Designing a minibinder for ribosomal protein S18-alanine N-acetyltransferase

The target is bacterial ribosomal protein S18-alanine N-acetyltransferase.

Target sequence: MTSIINVTPQNQDVHLDRILTIETLSFTSPWSPNAFAEEVRNPISRLWVLVVNKALMGYICFWMFDTEIQVLNIAVHPKARGRGFAEHLLAKMIESGMSKGIHQVWLEVRLSNLAAQGLYRKLGFEEVGRRPRYYKDTNEDAIVMSLTLSEGIIQRRVAN

Starting binder: QFQYNPPSAKNRRIVIKLVEATKTVTTKGEIRKALDDLAEEAEDEGLDELSEALDEAAEEFAEDDEESEEEEEENLEQFISAAKRIIRKFARR

Computed backbone of the complex, before any changes:
Amino acid sequence: MTSIINVTPQNQDVHLDRILTIETLSFTSPWSPNAFAEEVRNPISRLWVLVVNKALMGYICFWMFDTEIQVLNIAVHPKARGRGFAEHLLAKMIESGMSKGIHQVWLEVRLSNLAAQGLYRKLGFEEVGRRPRYYKDTNEDAIVMSLTLSEGIIQRRVAN
Amino acid sequence: QFQYNPPSAKNRRIVIKLVEATKTVTTKGEIRKALDDLAEEAEDEGLDELSEALDEAAEEFAEDDEESEEEEEENLEQFISAAKRIIRKFARR
């Protein structure tokens, strides 16, 4: 019923249109179709979609390099928000990272995006810095957040 | 309710090439050249901050250190460390 699917060069045609619909609905400066296709071809990149009852509800794109993850993009369809899908995608990414020797996860979030910050703090991310005037549409700062992966994260997985 | 904006991917092409270099070059001279070449490419594309970071990383592999060849593994660890610092700073810009 609920599954996470890795988007590959072989299956991207099944998923990209739905990803682009969500991207356009979610962001004022959406990634282009080519940007998603380039990530699908990038060997350090992962593009995952969350499917519930055959409906694509959201996606996450992240890089894995050496011991670190960089979260590049995460979105949930506007009509599917508030149901824990973004949290589910992030938790599965964290679980996968731990099994692959990842020790640190990095992301950036708008200063004004309190809901996302709250979710990230719930998952164990902490603010580690700021990038002034990072978001060009609003000239808003980014908060840089990081998650250190340890035995505590393993304990959360067991509780599910 | 969950709202966010994706990071910029303007630096992505150069960072991907940096990652590829970590798979193929092993001597200090090769690493320095790879970093210098990527810094030039970044400068040509107008990515001045990325270009400066790549140049700074290249200096960690300066030939003015003794010219004995270091072990392949030590050079790679140093290169991966530099690449991680660059990726942290620029993957989402």

Every structure and every effect on binding described here is computed by a model, not measured in a laboratory.

1. Does Y4N leave binding unchanged? Prediction: yes, essentially unchanged. Tyr4, in the binder's opening loop, rests against target Phe27. The smaller, polar asparagine instead forms hydrogen bonds with target Tyr120 and the backbones of Ile74 and Glu108, while binder Gln3 takes up contact with Phe27. The trade appears to be even, and the starting design stays as the parent, the design each mutant is built from and compared with.

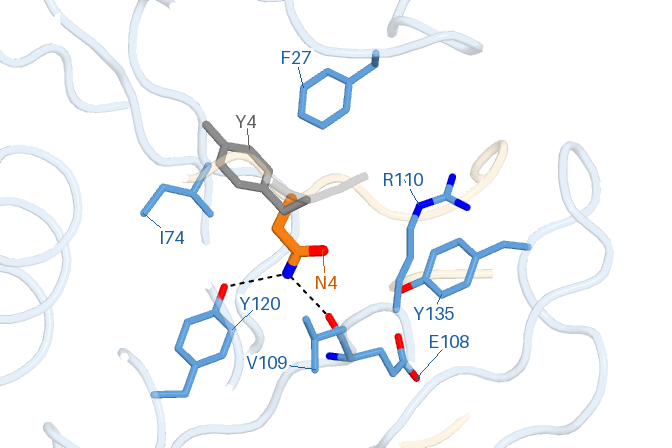
Y4N near target Phe27, Ile74, Glu108 and Tyr120, with the old side chain in gray, the new one in orange and target residues in blue. Only one of the repeated predictions is pictured each time, with dashes for its possible hydrogen bonds; the text counts only contacts that most of the models share.

2. Is the mutant with F2L, P7V, I80L and R88K a better, worse or equivalent binder? Prediction: much worse. In the parent, Phe2 nestles against target Leu119 and Tyr120, and Pro7 grazes target Trp31. On the binder's fourth helix, Ile80 meets target Phe65 and Asp66, and Arg88 forms a salt bridge with target Glu68. The mutant cannot be placed reliably on the target, and no single replacement can be blamed.

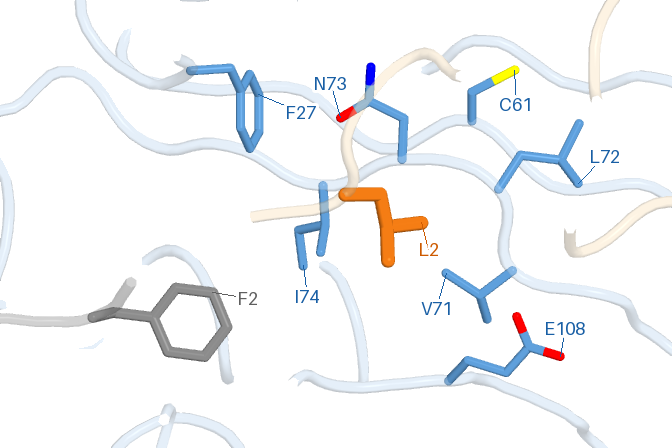
F2L overlaid on the parent's pose, with target Phe27, Leu72, Asn73 and Ile74.

3. Would R92L be a step backward? Prediction: yes, binding worsens sharply. Arg92, in the binder's tail, makes a salt bridge with target Glu108 and hydrogen bonds with Gln70 and Tyr134, though it lies near the like-charged Arg131. Leucine touches target Gln70, Leu72 and Glu108 but keeps none of those bonds. A greasy, branched side chain probably fits poorly among these mostly polar neighbors.

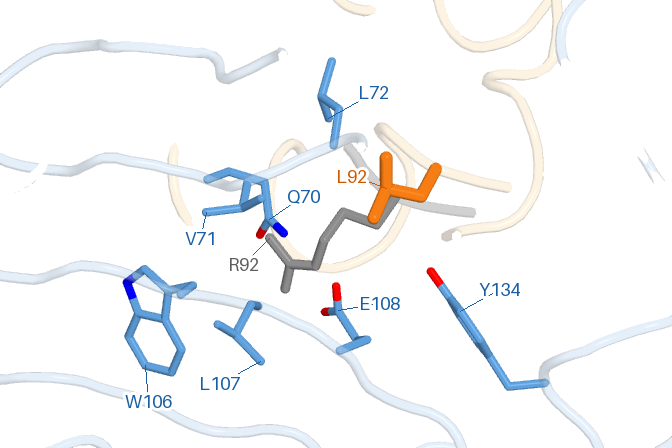
R92L among target Gln70, Leu72, Trp106, Glu108 and Tyr134.

4. Does R12N leave binding unchanged? Prediction: no, binding goes down. From the binder's first helix, Arg12 lies against target Trp63 and pairs with Glu39. Asparagine still touches the tryptophan but, being short and neutral, loses the salt bridge. Binder Ile87 and Arg92 also let go of target Gln70, so the cost may extend beyond the replaced residue.

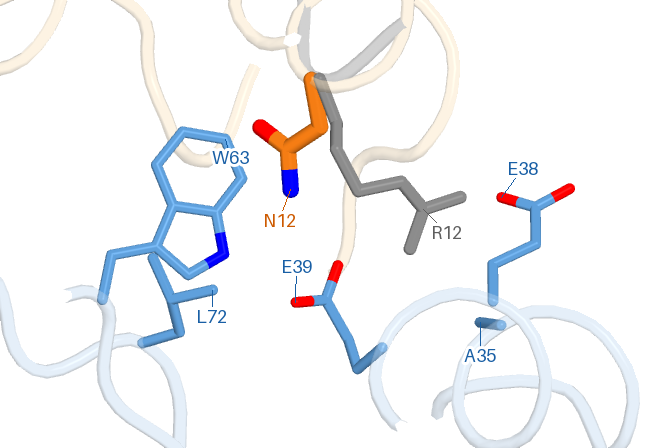
R12N beside target Glu39, Trp63 and Leu72.

5. Does E20S make a better, worse or equivalent binder? Prediction: a worse one. Glu20, on the first helix, only brushes target Pro43, and serine makes no lasting contact. So small a change at the interface does not explain the result. Serine's weaker preference for helices may play a part.

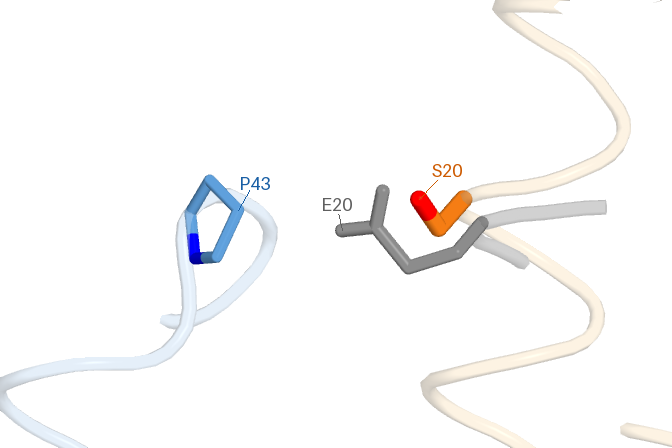
E20S near target Pro43.

6. Would R92G set the binder back? Prediction: no, it is a step forward. Glycine gives up the arginine's salt bridge and hydrogen bonds and only skims target Gln70, Leu72 and Glu108. Elsewhere, binder Arg12 gains contact with target Trp31, Ile16 with target Ile44, and Lys89 with target Arg131. Perhaps bulk here hinders the fit, a cost that arginine partly repays with polar bonds and leucine does not. R92G is carried forward in the new parent.

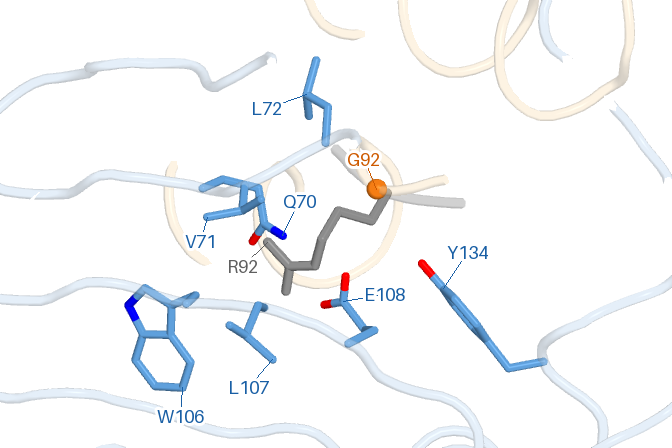
R92G among target Gln70, Val71, Leu72, Glu108 and Tyr134.

7. Does R12N leave binding unchanged in this new parent? Prediction: no, binding goes down. Asparagine keeps target Trp63 and manages a hydrogen bond to Glu39, but loses both the salt bridge and the contact with Trp31. The binder shifts, and its Arg13 parts from target Glu38. A neutral hydrogen bond seems a poor substitute for arginine's reach and charge.

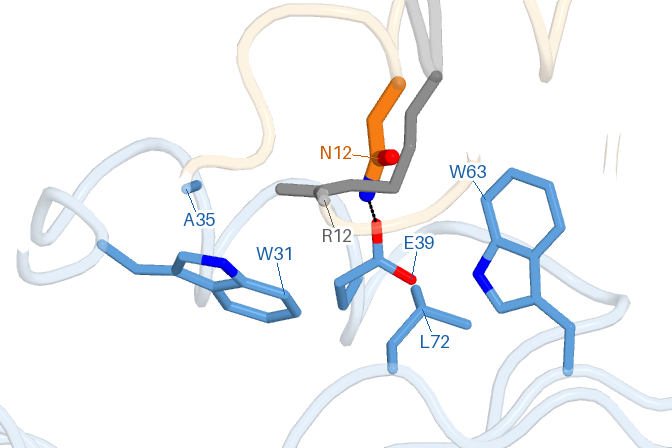
R12N with target Trp31, Glu39 and Trp63.

8. Do I16R, A83L, I87L and R88Y together make a better, worse or equivalent binder? Prediction: far worse. The parent's Ile16, Ala83 and Ile87 cover a largely hydrophobic patch formed by target Ile44, Trp63 and Phe65, with binder Arg88 pairing with target Glu68 alongside. The model finds no convincing arrangement for the mutant. Added charge, crowding or the missing salt bridge could each contribute.

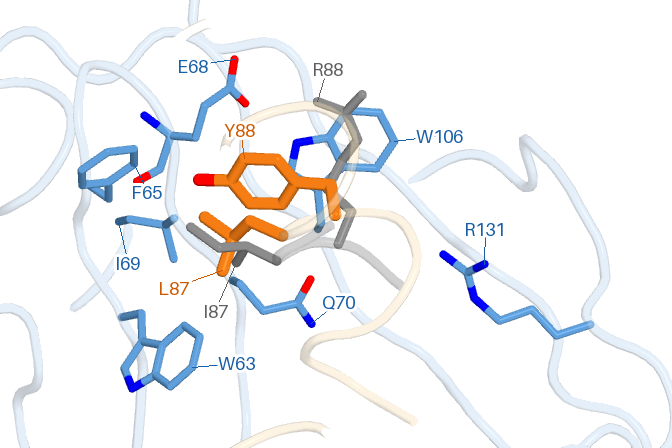
R88Y and I87L facing target Trp63, Phe65, Glu68, Gln70 and Trp106.

9. Would R12K be a step backward? Prediction: yes, a large one. Lysine preserves the salt bridge to target Glu39 and the contact with Trp63, but no longer touches Trp31. Binder Arg13 also loses target Glu38, and binder Ile16 loses target Ile44. Charge alone is apparently not enough, and arginine's flat guanidinium group may be what suits the tryptophans. The contacts do not explain why lysine fares worse than asparagine.

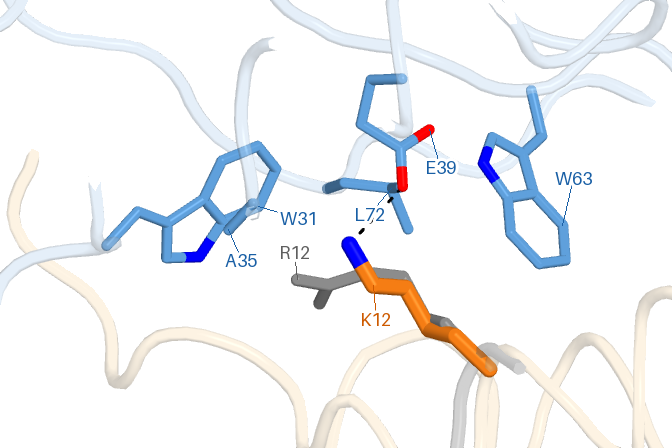
R12K with target Trp31, Glu39 and Trp63.

10. Does R12I leave binding unchanged? Prediction: no, it falls steeply. The mutant has no dependable placement, so its contacts cannot be read. Isoleucine is hydrophobic enough for target Trp31 and Trp63, but it lacks arginine's length and has nothing to offer Glu39. This site probably needs packing and polar chemistry in the same side chain.

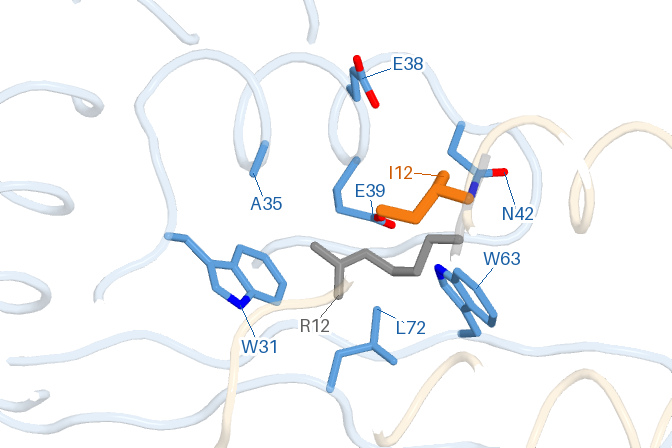
R12I surrounded by target Trp31, Glu38, Glu39, Trp63 and Leu72.

11. Is the mutant with S8F, V15T, K84R and I87L better, worse or equivalent? Prediction: a much worse binder. In the parent, Ser8 lightly touches target Trp31, Val15 and Ile87 lean on target Trp63, and Lys84 forms a salt bridge with target Asp66. The mutant's position is too uncertain to interpret. I87L also appears in mutant 8, but it is never tested alone, so its role remains open.

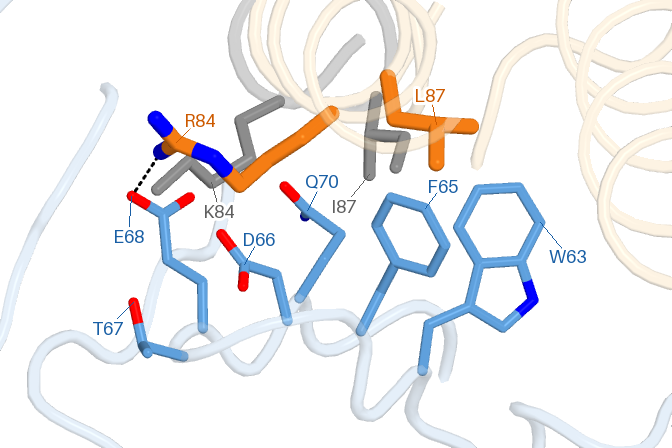
K84R and I87L opposite target Trp63, Phe65, Asp66, Glu68 and Gln70.

12. Would I87M be a step backward? Prediction: no, more like standing still. On the fourth helix, methionine keeps isoleucine's contacts with target Trp63 and Phe65 and drops the one with Gln70 as the binder shifts. A flexible hydrophobic side chain seems able to serve the aromatic pair about as well. The parent keeps Ile87.

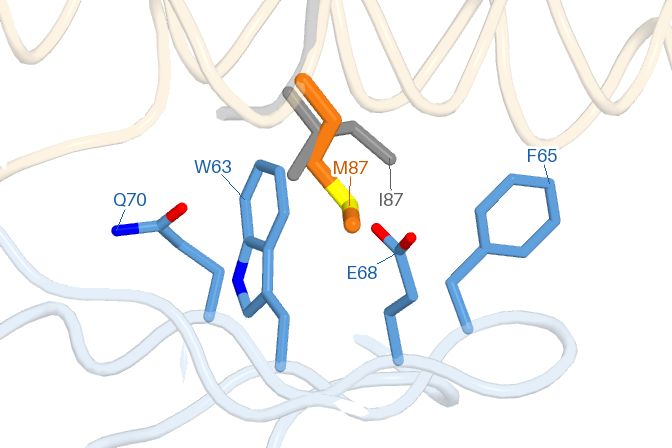
I87M against target Trp63, Phe65 and Gln70.

13. Does I16Y leave binding unchanged? Prediction: no, binding goes up. Ile16, on the first helix, touches target Asn42, Ile44 and Trp63. Tyrosine leaves the tryptophan and spreads across the target loop of Asn42, Pro43 and Ile44. Aromatic rings often pair well with proline, which may account for the gain. Binder Arg12 also reaches target Leu72, and binder Asn5 gains a hydrogen bond to target Ser32. The parent now carries R92G and I16Y.

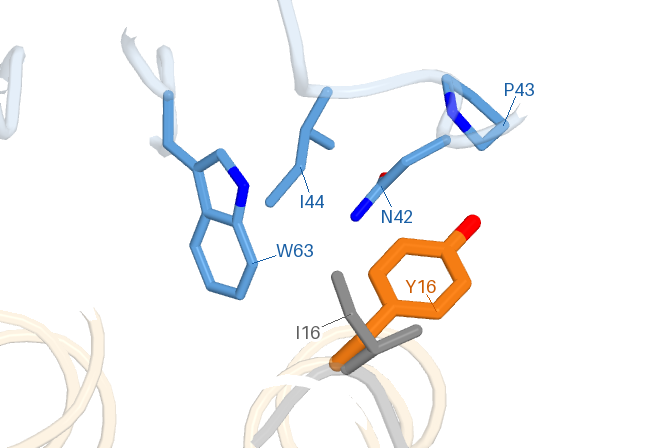
I16Y alongside target Asn42, Pro43, Ile44 and Trp63.

14. Does V15F make a better, worse or equivalent binder? Prediction: far worse. Phenylalanine touches target Trp63 just as valine does, but the binder moves, and its Arg12 loses target Trp31 and Leu72. New contacts from binder Gln1 and Phe2 do not make up the difference. The ring is probably too large for the space between the first helix and Trp63.

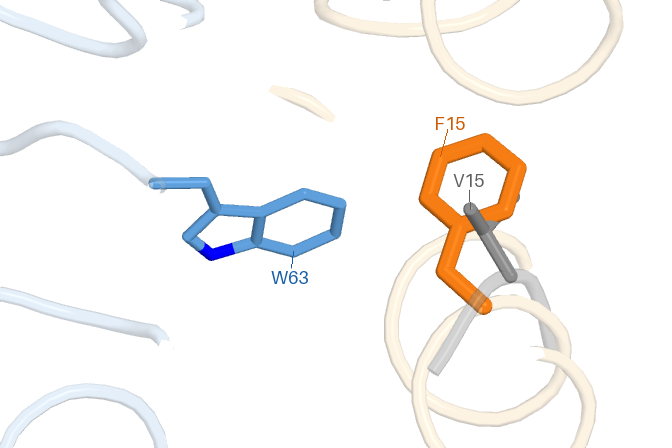
V15F next to target Trp63.

15. Would R12F, R13Y, R88H and R93A together be a step backward? Prediction: yes, binding worsens greatly. In the parent, Arg12, Arg13, Arg88 and Arg93 form salt bridges with target Glu39, Glu38, Glu68 and Glu23, respectively. Without these arginines, the model cannot settle on a complex. Lost charge pairing is a plausible cause, though the replacements cannot be separated and changing Arg12 alone is already costly.

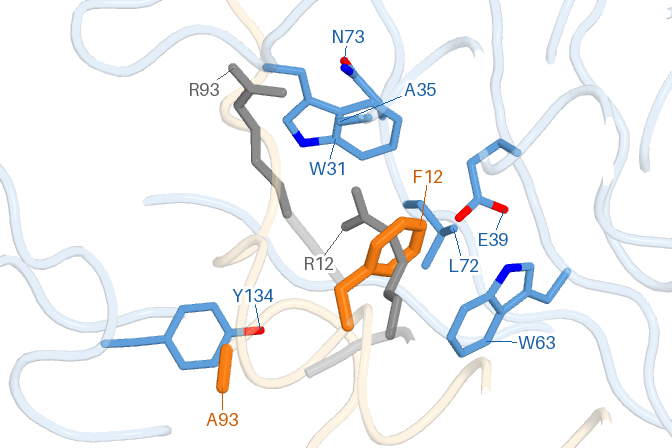
R12F and R93A near target Trp31, Glu39, Trp63, Asn73 and Tyr134.

16. Does Q1S leave binding unchanged? Prediction: yes, about the same. Neither glutamine nor serine at the binder's tip stays in touch with the target. The hydrogen bond from binder Asn5 to target Ser32 disappears at no evident cost, suggesting it matters little. The parent is retained.

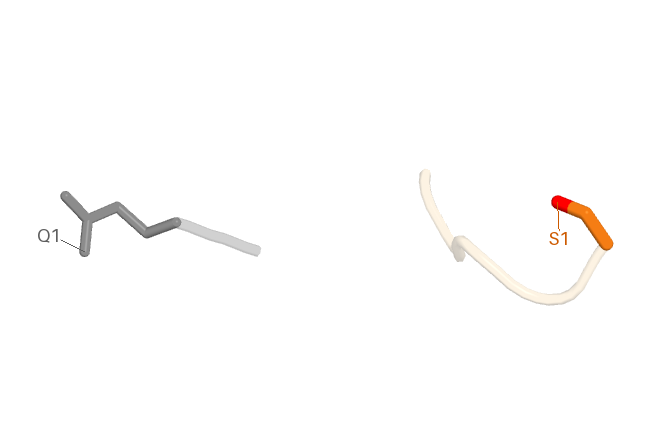
Q1S with the parent overlaid on the mutant's pose and no target residue close enough to draw.

17. Does K89R make a better, worse or equivalent binder? Prediction: roughly equivalent. At the end of the fourth helix, both side chains lie against target Arg131. Arginine brings its positive charge close to the target's own and adds no new partner, which may be why nothing is gained. Lys89 stays.

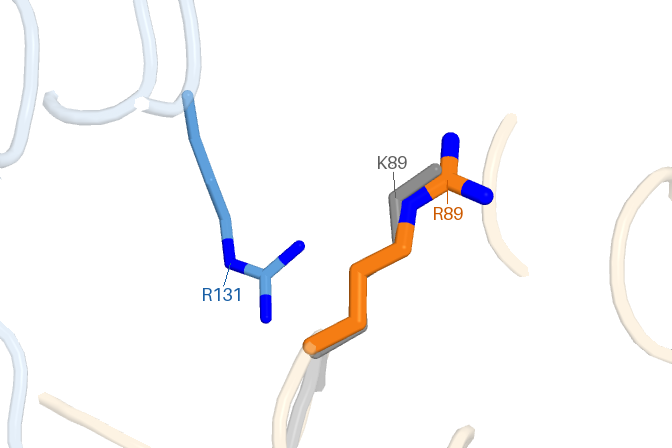
K89R beside target Arg131.

18. Would Q1S, N5A, A9Q and A62P together set the binder back? Prediction: no, they move it forward. Ala9, on the first helix, hardly reaches target Ala35 and Glu38, whereas glutamine presses against both and hydrogen bonds to Glu38. Ala5 gives up the bond to target Ser32, and binder positions 1 and 62 remain out of steady contact. Gln9 is an appealing explanation, but it is not tested alone, so the gain belongs to the set. All four replacements are kept.

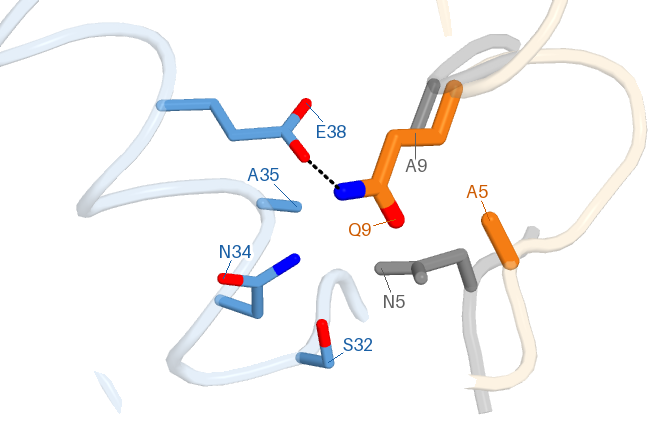
A9Q and N5A near target Ser32, Asn34, Ala35 and Glu38.

Mutant 18 is the best design overall, combining Q1S, N5A, A9Q, I16Y, A62P and R92G. It is predicted to bind far better than the starting design, and the model is confident in its interface.

Final binder: SFQYAPPSQKNRRIVYKLVEATKTVTTKGEIRKALDDLAEEAEDEGLDELSEALDEAAEEFPEDDEESEEEEEENLEQFISAAKRIIRKFAGR

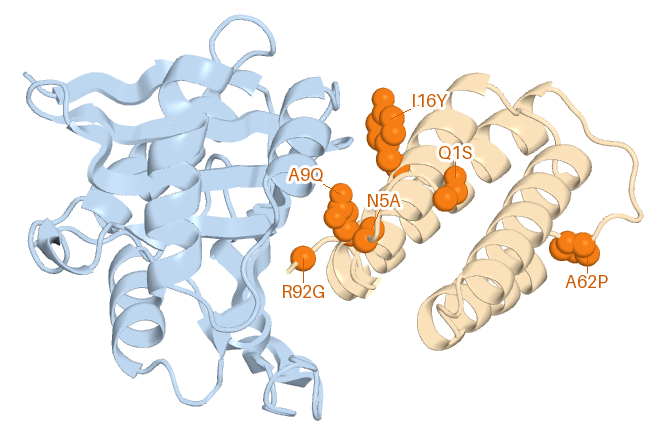
The whole final complex, with the target in pale blue, the binder in pale orange and the side chains that differ from the start as orange spheres.

For this target, the predictions favor a closely fitted hydrophobic center over its Ile44, Trp63 and Phe65, supplied by binder Val15, Val19, Ile80, Ala83, Ile87 and Ala91. Position 15 does better with valine than with a bulky ring, and position 87 accepts methionine as well as isoleucine. An aromatic side chain pays off at binder position 16, where tyrosine covers the target's Pro43 loop.

Around that center, the predictions favor positive side chains facing the target's acidic ones. The clearest case is binder Arg12, which pairs with target Glu39 while resting on Trp31 and Trp63. Binder Arg13, Lys84, Arg88 and Arg93 meet target Glu38, Asp66, Glu68 and Glu23, and binder Gln9 adds a hydrogen bond to Glu38, although none of these is tested individually. In the binder's tail, glycine is preferred at position 92. The replacements the predictions argue against are lysine, asparagine or isoleucine at 12, phenylalanine at 15, serine at 20 and leucine at 92.